Designing a minibinder against the toxin RelE

The starting design is a 66-residue minibinder whose third strand pairs with an exposed strand of its target, the addiction module toxin RelE from Candidatus Uhrbacteria. All structures and binding changes here are computed, not measured in the lab.

Target sequence: MRYFITEHFKRQLKLILKKHHLSLDDLIKDLERFDERQAVSLGAGAYKIRLRLRDLPKGKSSSFRLIVLYVKQEELIAPLTIYAKSDRDTIDKKEIITHARAVRAELEHR

Starting design: MARRVRVSEDIEVGGRTYRVTVLVTQDGNELSTSLEFAAPSLDDPNLKAALGRLKRRARREIRALQ

The two are predicted to dock like this:
Amino acid sequence: MRYFITEHFKRQLKLILKKHHLSLDDLIKDLERFDERQAVSLGAGAYKIRLRLRDLPKGKSSSFRLIVLYVKQEELIAPLTIYAKSDRDTIDKKEIITHARAVRAELEHR
Amino acid sequence: MARRVRVSEDIEVGGRTYRVTVLVTQDGNELSTSLEFAAPSLDDPNLKAALGRLKRRARREIRALQ
């Protein structure tokens, strides 16, 4: 699996880390376990991953969702954005499309 | 007006070779950095070290284009 980490996603991640405790090790492990057949498809190559938080107290932790673009022909994953369920219940399709366009623009210029 | 520098190196992880690439784009005063790599583990020390070296090299080279 190849990974493409964009400036766009790094900005998204910085914003979350200012407000929340999130283990980067857990984020990495969940990203490495991505399986297209089991992930929740959001259309247009976007998928939602529920993060498994291993080091947080039971019933006390914020739940996070990682949105990724999967480019199947290249076996490439590009993270789009991340959100905490405590900040918002869901993310709408317009936002996903906006993140995907920003990341695809970086892909096209690589 | 946009300038791009792409730098790569190979790393060894568990006896396998992986290509690590850093792309830096400068458009006016805005600097954008992207990373592309394959790796068996995203927290590998060799990967992290390579990314650091490549970022510094790419930023030096993009400045030299001025």

Binder Thr33, Leu35 and Phe37 form backbone hydrogen bonds with target Glu7, Ile5 and Tyr3, respectively. Beyond that strand, binder Leu42 rests against a target helix, while binder Arg4 and Leu23 meet the target's C-terminal end. Each design below makes its swaps in the reference, the best binder so far. Swapped residues are always the binder's, and the partners they touch are the target's.

The first design has threonine in place of Arg4, which lies against target His109, and glutamate in place of Leu23, which lies against Arg110. Which prediction fits: stronger binder, weaker binder or no change?

Result: Weaker, by prediction. Neither new side chain keeps a steady contact, so the binder probably loses its hold on the target's C-terminal end.

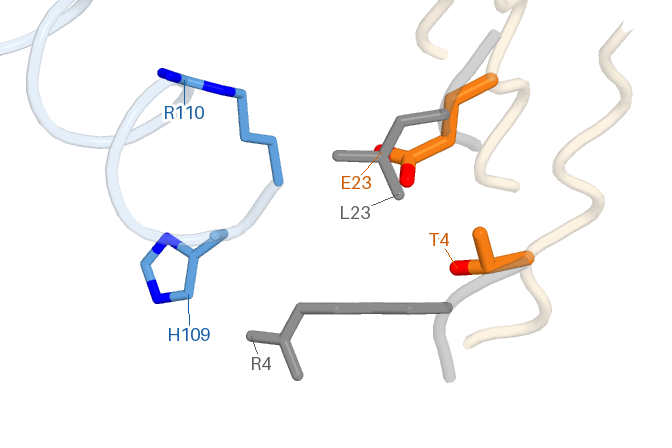
Arg4 to threonine and Leu23 to glutamate near target His109 and Arg110, with old side chains gray, new ones orange and target residues blue. The close-ups each come from a single predicted structure, whose polar contacts are dashed; the text counts only contacts that most of the models share.

On the pairing strand, serine takes the place of Leu35, which packs against target Ile5, and tyrosine that of Phe37, which covers Tyr3 and Ile5. Does this weaken predicted binding?

Result: Yes, greatly, and no reliable pose emerges. Both swaps add polarity over a largely hydrophobic patch, a possible cause.

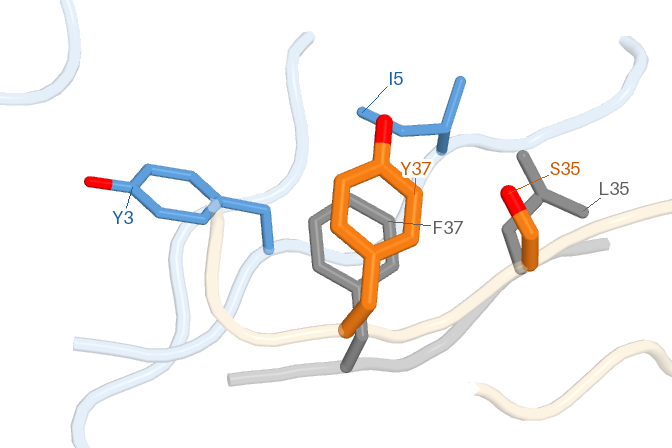
Leu35 to serine and Phe37 to tyrosine, with target Tyr3 and Ile5.

The same two residues over target Tyr3 and Ile5 change again, with tyrosine in place of Leu35 and methionine in place of Phe37. What is the expected consequence for binding?

Result: Reduced predicted binding. Tyr35 still packs against Ile5, but Met37 keeps only its backbone bond to Tyr3, suggesting that the flexible chain covers less than the ring does.

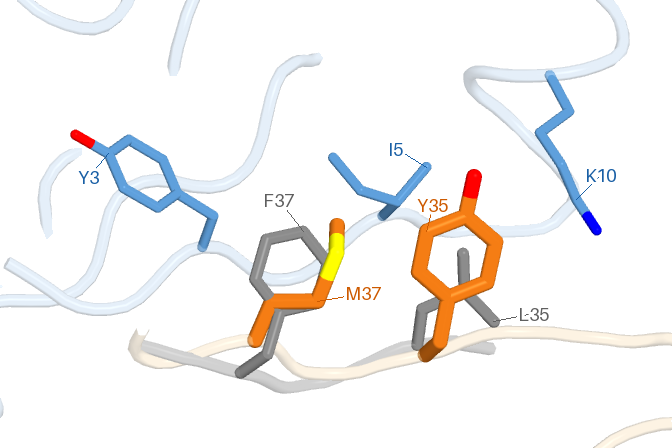
Leu35 to tyrosine and Phe37 to methionine, with target Tyr3, Ile5 and Lys10.

Isoleucine goes in place of Leu23, beside target Arg110, and glutamate in place of Leu35, over Ile5. Is this design predicted to bind more strongly than the reference?

Result: Yes, stronger, and it becomes the reference. Ile23 still meets Arg110. Glu35 keeps the backbone bond and trades packing against Ile5 for a salt bridge with target Lys10. That charge pairing may help, though the two swaps are not separated.

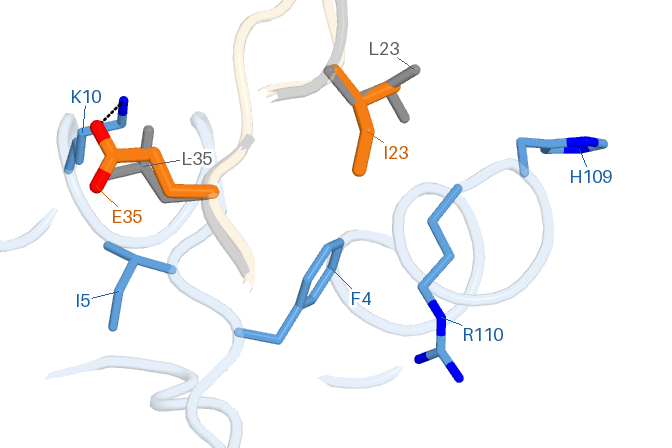
Leu23 to isoleucine and Leu35 to glutamate, with target Ile5, Lys10 and Arg110.

Next comes leucine in place of Arg4, which in this reference also hydrogen-bonds to the backbone of target His109, and lysine in place of Glu35, the partner of Lys10. Is predicted binding worse?

Result: Yes, much worse. Leu4 touches His109, but its side chain cannot hydrogen-bond, and Lys35 loses the salt bridge. Either loss could contribute.

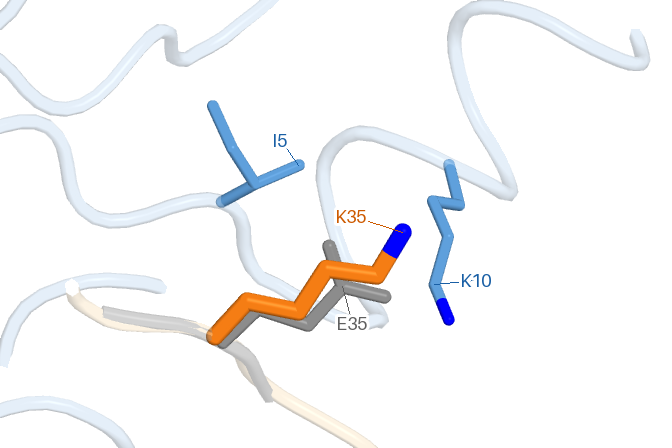
Glu35 to lysine, with target Ile5 and Lys10.

Imagine lysine in place of Glu35 again, now with isoleucine in place of Leu42, the loop residue nestled among target Tyr3, Ile28, Leu31 and Glu32. How would predicted affinity compare?

Result: Roughly unchanged, so the reference stays. Ile42 keeps the same partners, Lys35 packs against Ile5, and binder Ser34 gains a hydrogen bond to target Glu106. The salt bridge thus looks dispensable here, which points toward the Arg4 swap in the previous design.

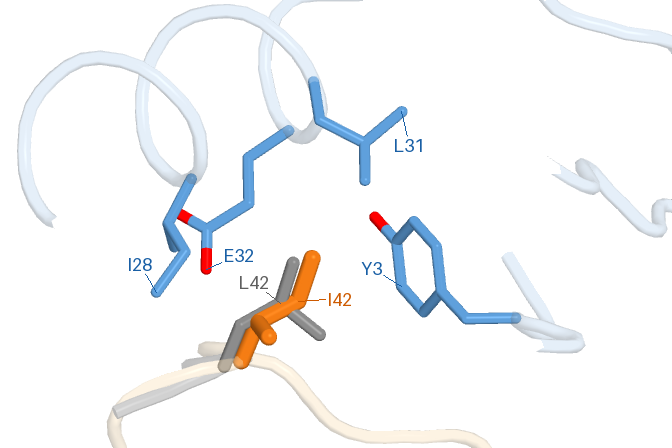
Leu42 to isoleucine, with target Tyr3, Ile28, Leu31 and Glu32.

Alanine goes in place of Ile23, next to target Arg110, and glutamate in place of Leu42, in the pocket by Ile28 and Leu31. Is the prediction stronger, weaker or unchanged?

Result: Far weaker, with no dependable pose. An acid probably suits a greasy pocket bordered by target Glu32 poorly, and alanine offers less packing surface.

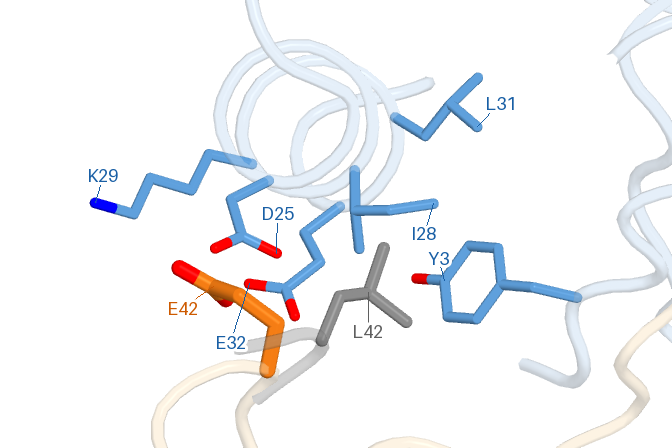
Leu42 to glutamate, with target Tyr3, Ile28, Leu31 and Glu32.

This design has proline in place of Ala39, a loop residue grazing target Met1, and methionine in place of Leu65, a helix residue with no steady target contact. Is it a weaker binder in the model?

Result: Yes, by a wide margin. The pose shifts: despite a new salt bridge from binder Arg16 to target Glu32, the hydrogen bonds of binder Arg4 and Thr33 disappear. Proline's rigid backbone may redirect the loop.

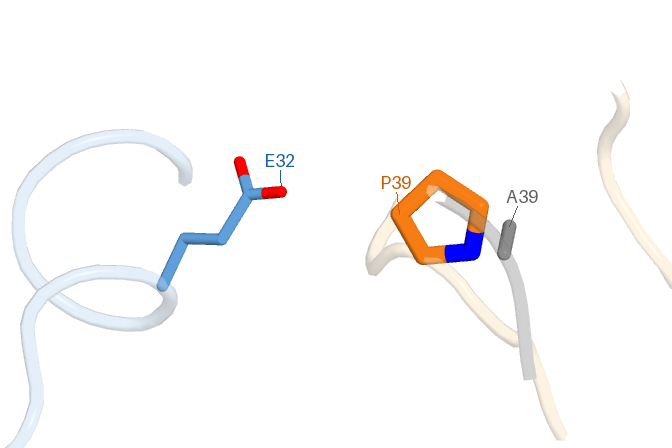
Ala39 to proline, with target Glu32.

Methionine goes in place of Phe37, over target Tyr3 and Ile5, and valine in place of Ala38, against Arg2. What happens to modelled binding?

Result: It falls sharply, and no trustworthy pose remains. Losing the ring is a plausible cause, and valine may add crowding.

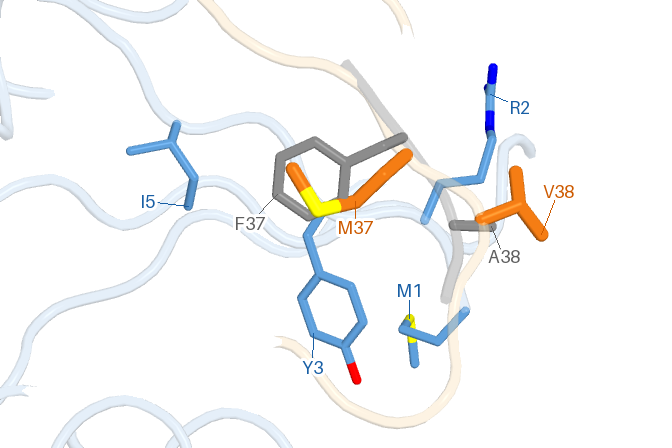
Phe37 to methionine and Ala38 to valine, with target Arg2, Tyr3 and Ile5.

Take phenylalanine in place of Glu35, paired with target Lys10, and glycine in place of Glu36, which forms salt bridges with Arg2 and Arg110 and packs against Phe4. Is this a stronger predicted binder?

Result: No, far weaker. Phe35 packs against Ile5, but the salt bridges at both positions vanish and Gly36 only brushes the target. Glycine may also loosen the strand, since binder Thr33 loses its pairing with target Glu7.

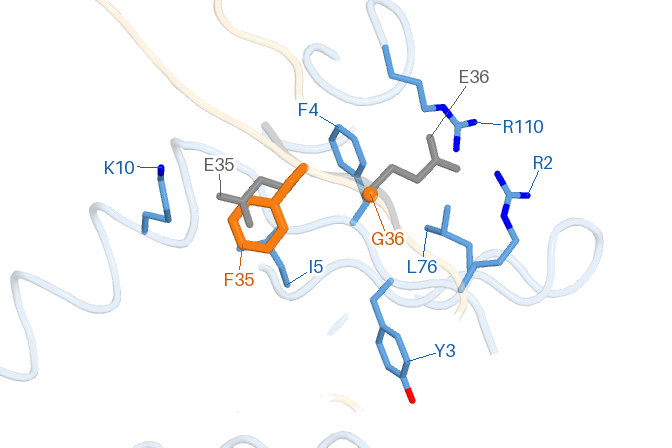
Glu35 to phenylalanine and Glu36 to glycine, with target Arg2, Phe4, Ile5, Lys10 and Arg110.

Now glutamine stands in place of Arg4, bonded to target His109, and aspartate in place of Phe37, over Tyr3 and Ile5. Is binding expected to be worse than the reference's?

Result: Yes, much worse, with no convincing pose. A charge on that hydrophobic patch is probably costly, and glutamine lacks arginine's reach.

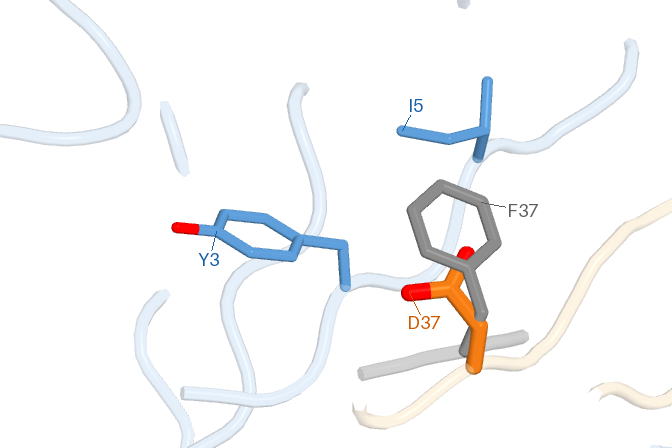
Phe37 to aspartate, laid onto the reference's pose, with target Tyr3 and Ile5.

Suppose leucine sits in place of Phe37, on target Tyr3 and Ile5, and alanine in place of Ser41, which skims Glu32. How would computed affinity compare?

Result: Far lower. Ala41 gains a backbone hydrogen bond to Glu32, but Leu37 packs against neither of the ring's partners, and binder Thr33 loses its pairing with target Glu7. Hydrophobicity alone seems insufficient at 37.

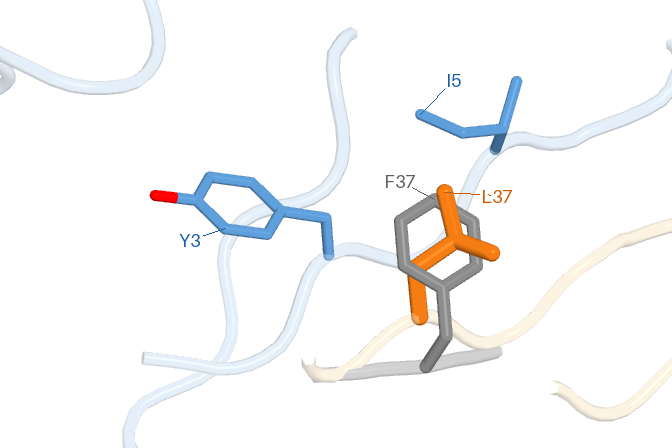
Phe37 to leucine, with target Tyr3 and Ile5.

Arginine goes in place of Glu35, opposite target Lys10, and threonine in place of Phe37, against Tyr3 and Ile5. Does the prediction come out stronger, weaker or the same?

Result: Much weaker. Arg35 trades the salt bridge for packing against Ile5, Thr37 keeps only its backbone bond, and binder Leu42 loses touch with Tyr3. Since a positive residue at 35 was tolerated once, the missing ring is the likelier cause.

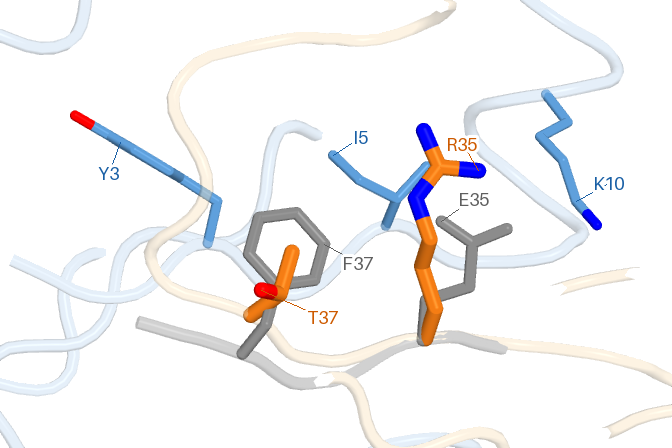
Glu35 to arginine and Phe37 to threonine, with target Tyr3, Ile5 and Lys10.

Methionine appears in place of both Ile23, beside target Arg110, and Phe37, over Tyr3 and Ile5. Does predicted binding weaken?

Result: Yes, it does. Met23 touches His109 as well as Arg110, but Met37 packs only against Tyr3, and binder Leu42 loses target Leu31. The added contact apparently cannot offset those losses.

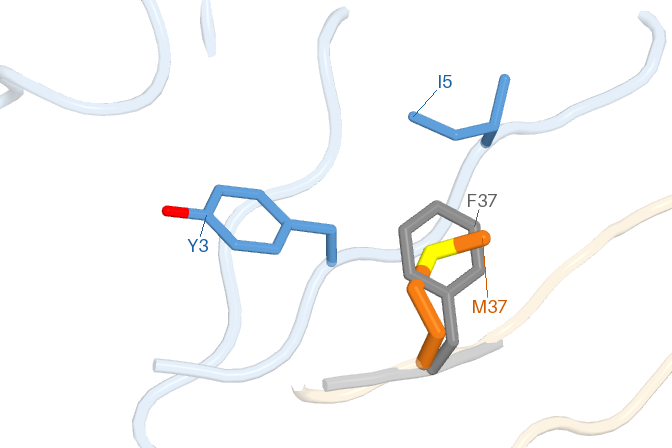
Phe37 to methionine, with target Tyr3 and Ile5.

Consider asparagine in place of Arg4, at target His109, and glycine in place of Thr33, whose backbone bonds to Glu7 and Lys10. What is the predicted effect on binding?

Result: Greatly reduced. Asn4 has no steady contact. Gly33 still hydrogen-bonds to Glu7 and Lys10 but loses the backbone-to-backbone pairing, so a shorter side chain and a floppier strand may both hurt.

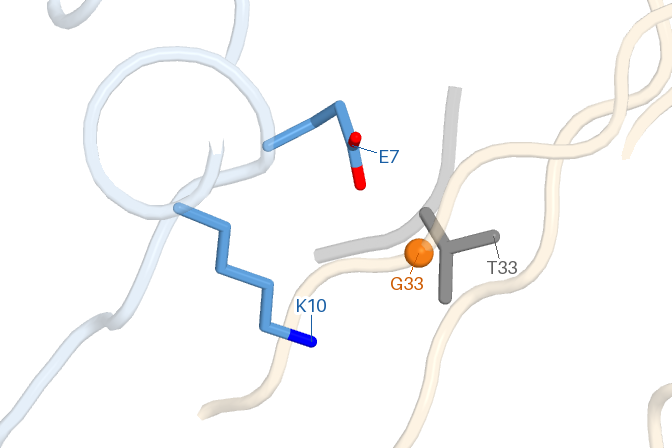
Thr33 to glycine, with target Glu7 and Lys10.

Aspartate goes in place of Glu35, the partner of target Lys10, and methionine in place of Phe37, on Tyr3 and Ile5. Is this design expected to bind more strongly?

Result: No, far more weakly, and its pose is uncertain. Every design with Met37 has fallen behind, and aspartate, which favors strands less than glutamate does, may compound the loss.

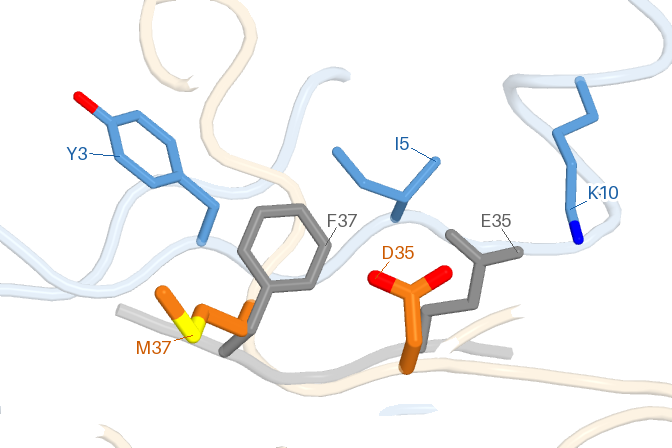
Glu35 to aspartate and Phe37 to methionine, laid onto the reference's pose, with target Tyr3, Ile5 and Lys10.

Here asparagine stands in place of Ser34, which touches target Phe4, and valine in place of Ile62, a helix residue without steady target contact. Is modelled binding worse?

Result: No, it is better, and this design becomes the reference. Asn34 keeps Phe4 and both packs against and hydrogen-bonds to target Glu106. The amide's extra reach is the likely benefit, although an indirect effect of Val62 is possible.

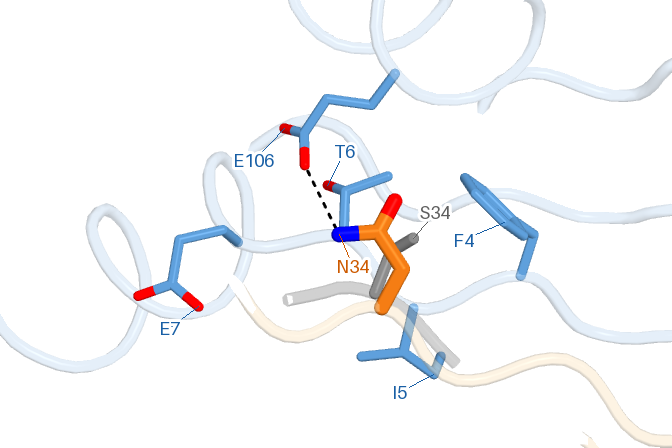
Ser34 to asparagine, with target Phe4 and Glu106.

Picture valine in place of Asp27, which has no steady target contact, and aspartate in place of Glu36, which bridges to target Arg2 and Arg110 and touches Phe4. How would predicted affinity compare?

Result: Higher, making this the new reference. Asp36 keeps Arg2 and Phe4 but gives up Arg110. Binder Ala39 gains a backbone bond with target Met1, Asn34 meets target Thr6, and Glu35 packs against Ile5. The shorter acid may let the strands settle closer, or Val27, away from the target, may steady the binder's sheet.

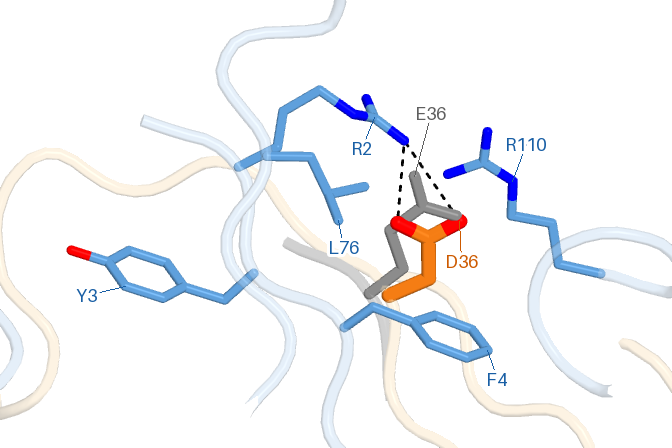
Glu36 to aspartate, with target Arg2, Phe4 and Arg110.

Glutamine goes in place of Asn34, which touches target Phe4 and Thr6 and hydrogen-bonds to Glu106 and the Glu7 backbone, and glutamate in place of Ala38, against Arg2. Is the predicted binder stronger, weaker or unchanged?

Result: Weaker, so the reference stays. Gln34 keeps Phe4 and Glu106 but loses Thr6 and Glu7, and Glu38 touches Arg2 without forming a salt bridge. Binder Thr33 also loses hydrogen bonds, suggesting that the longer side chains disturb the pairing.

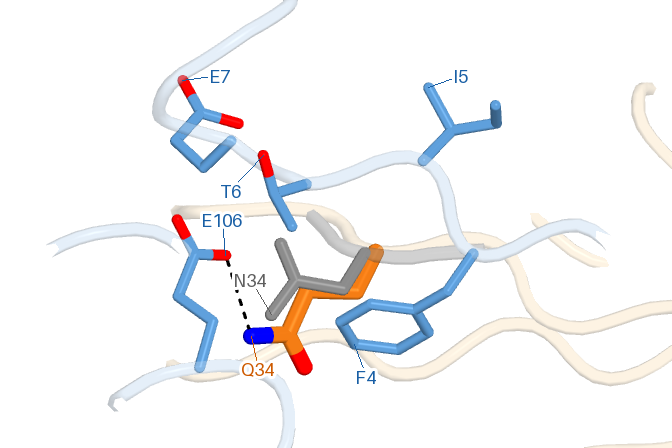
Asn34 to glutamine, with target Phe4, Thr6, Glu7 and Glu106.

The best design overall carries Ile23, Val27, Asn34, Glu35, Asp36 and Val62. It is predicted to bind far better than the start, with a confidently modelled interface.

Final design: MARRVRVSEDIEVGGRTYRVTVIVTQVGNELSTNEDFAAPSLDDPNLKAALGRLKRRARREVRALQ

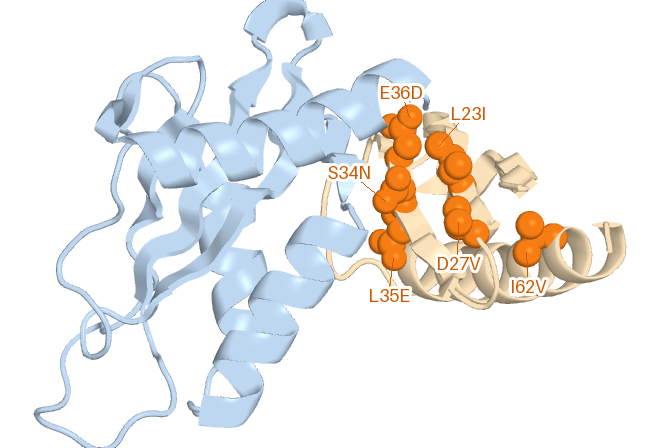
The final complex, with the target pale blue, the binder pale orange and side chains that differ from the start as orange spheres.

Against this target, the predictions favor a binder strand paired from position 33 to 39 along target Glu7 to Met1. On one face, they favor phenylalanine at 37, covering target Tyr3 and Ile5; every design replacing it fares worse, even with tyrosine. Glutamate at 35 reaches target Lys10, though lysine is tolerated in one design. On the other face, they favor asparagine at 34 for target Glu106, a short acid at 36 for target Arg2, and alanine at 38.

Around the strand, the predictions favor leucine or isoleucine at 42 for the pocket by target Ile28 and Leu31, arginine at 4 for target His109, and isoleucine at 23 against target Arg110. They disfavor glycine in the pairing strand, proline at 39, and acids at 37 or 42. Because the swaps come in pairs, each preference is an inference, best supported for Phe37 and Arg4.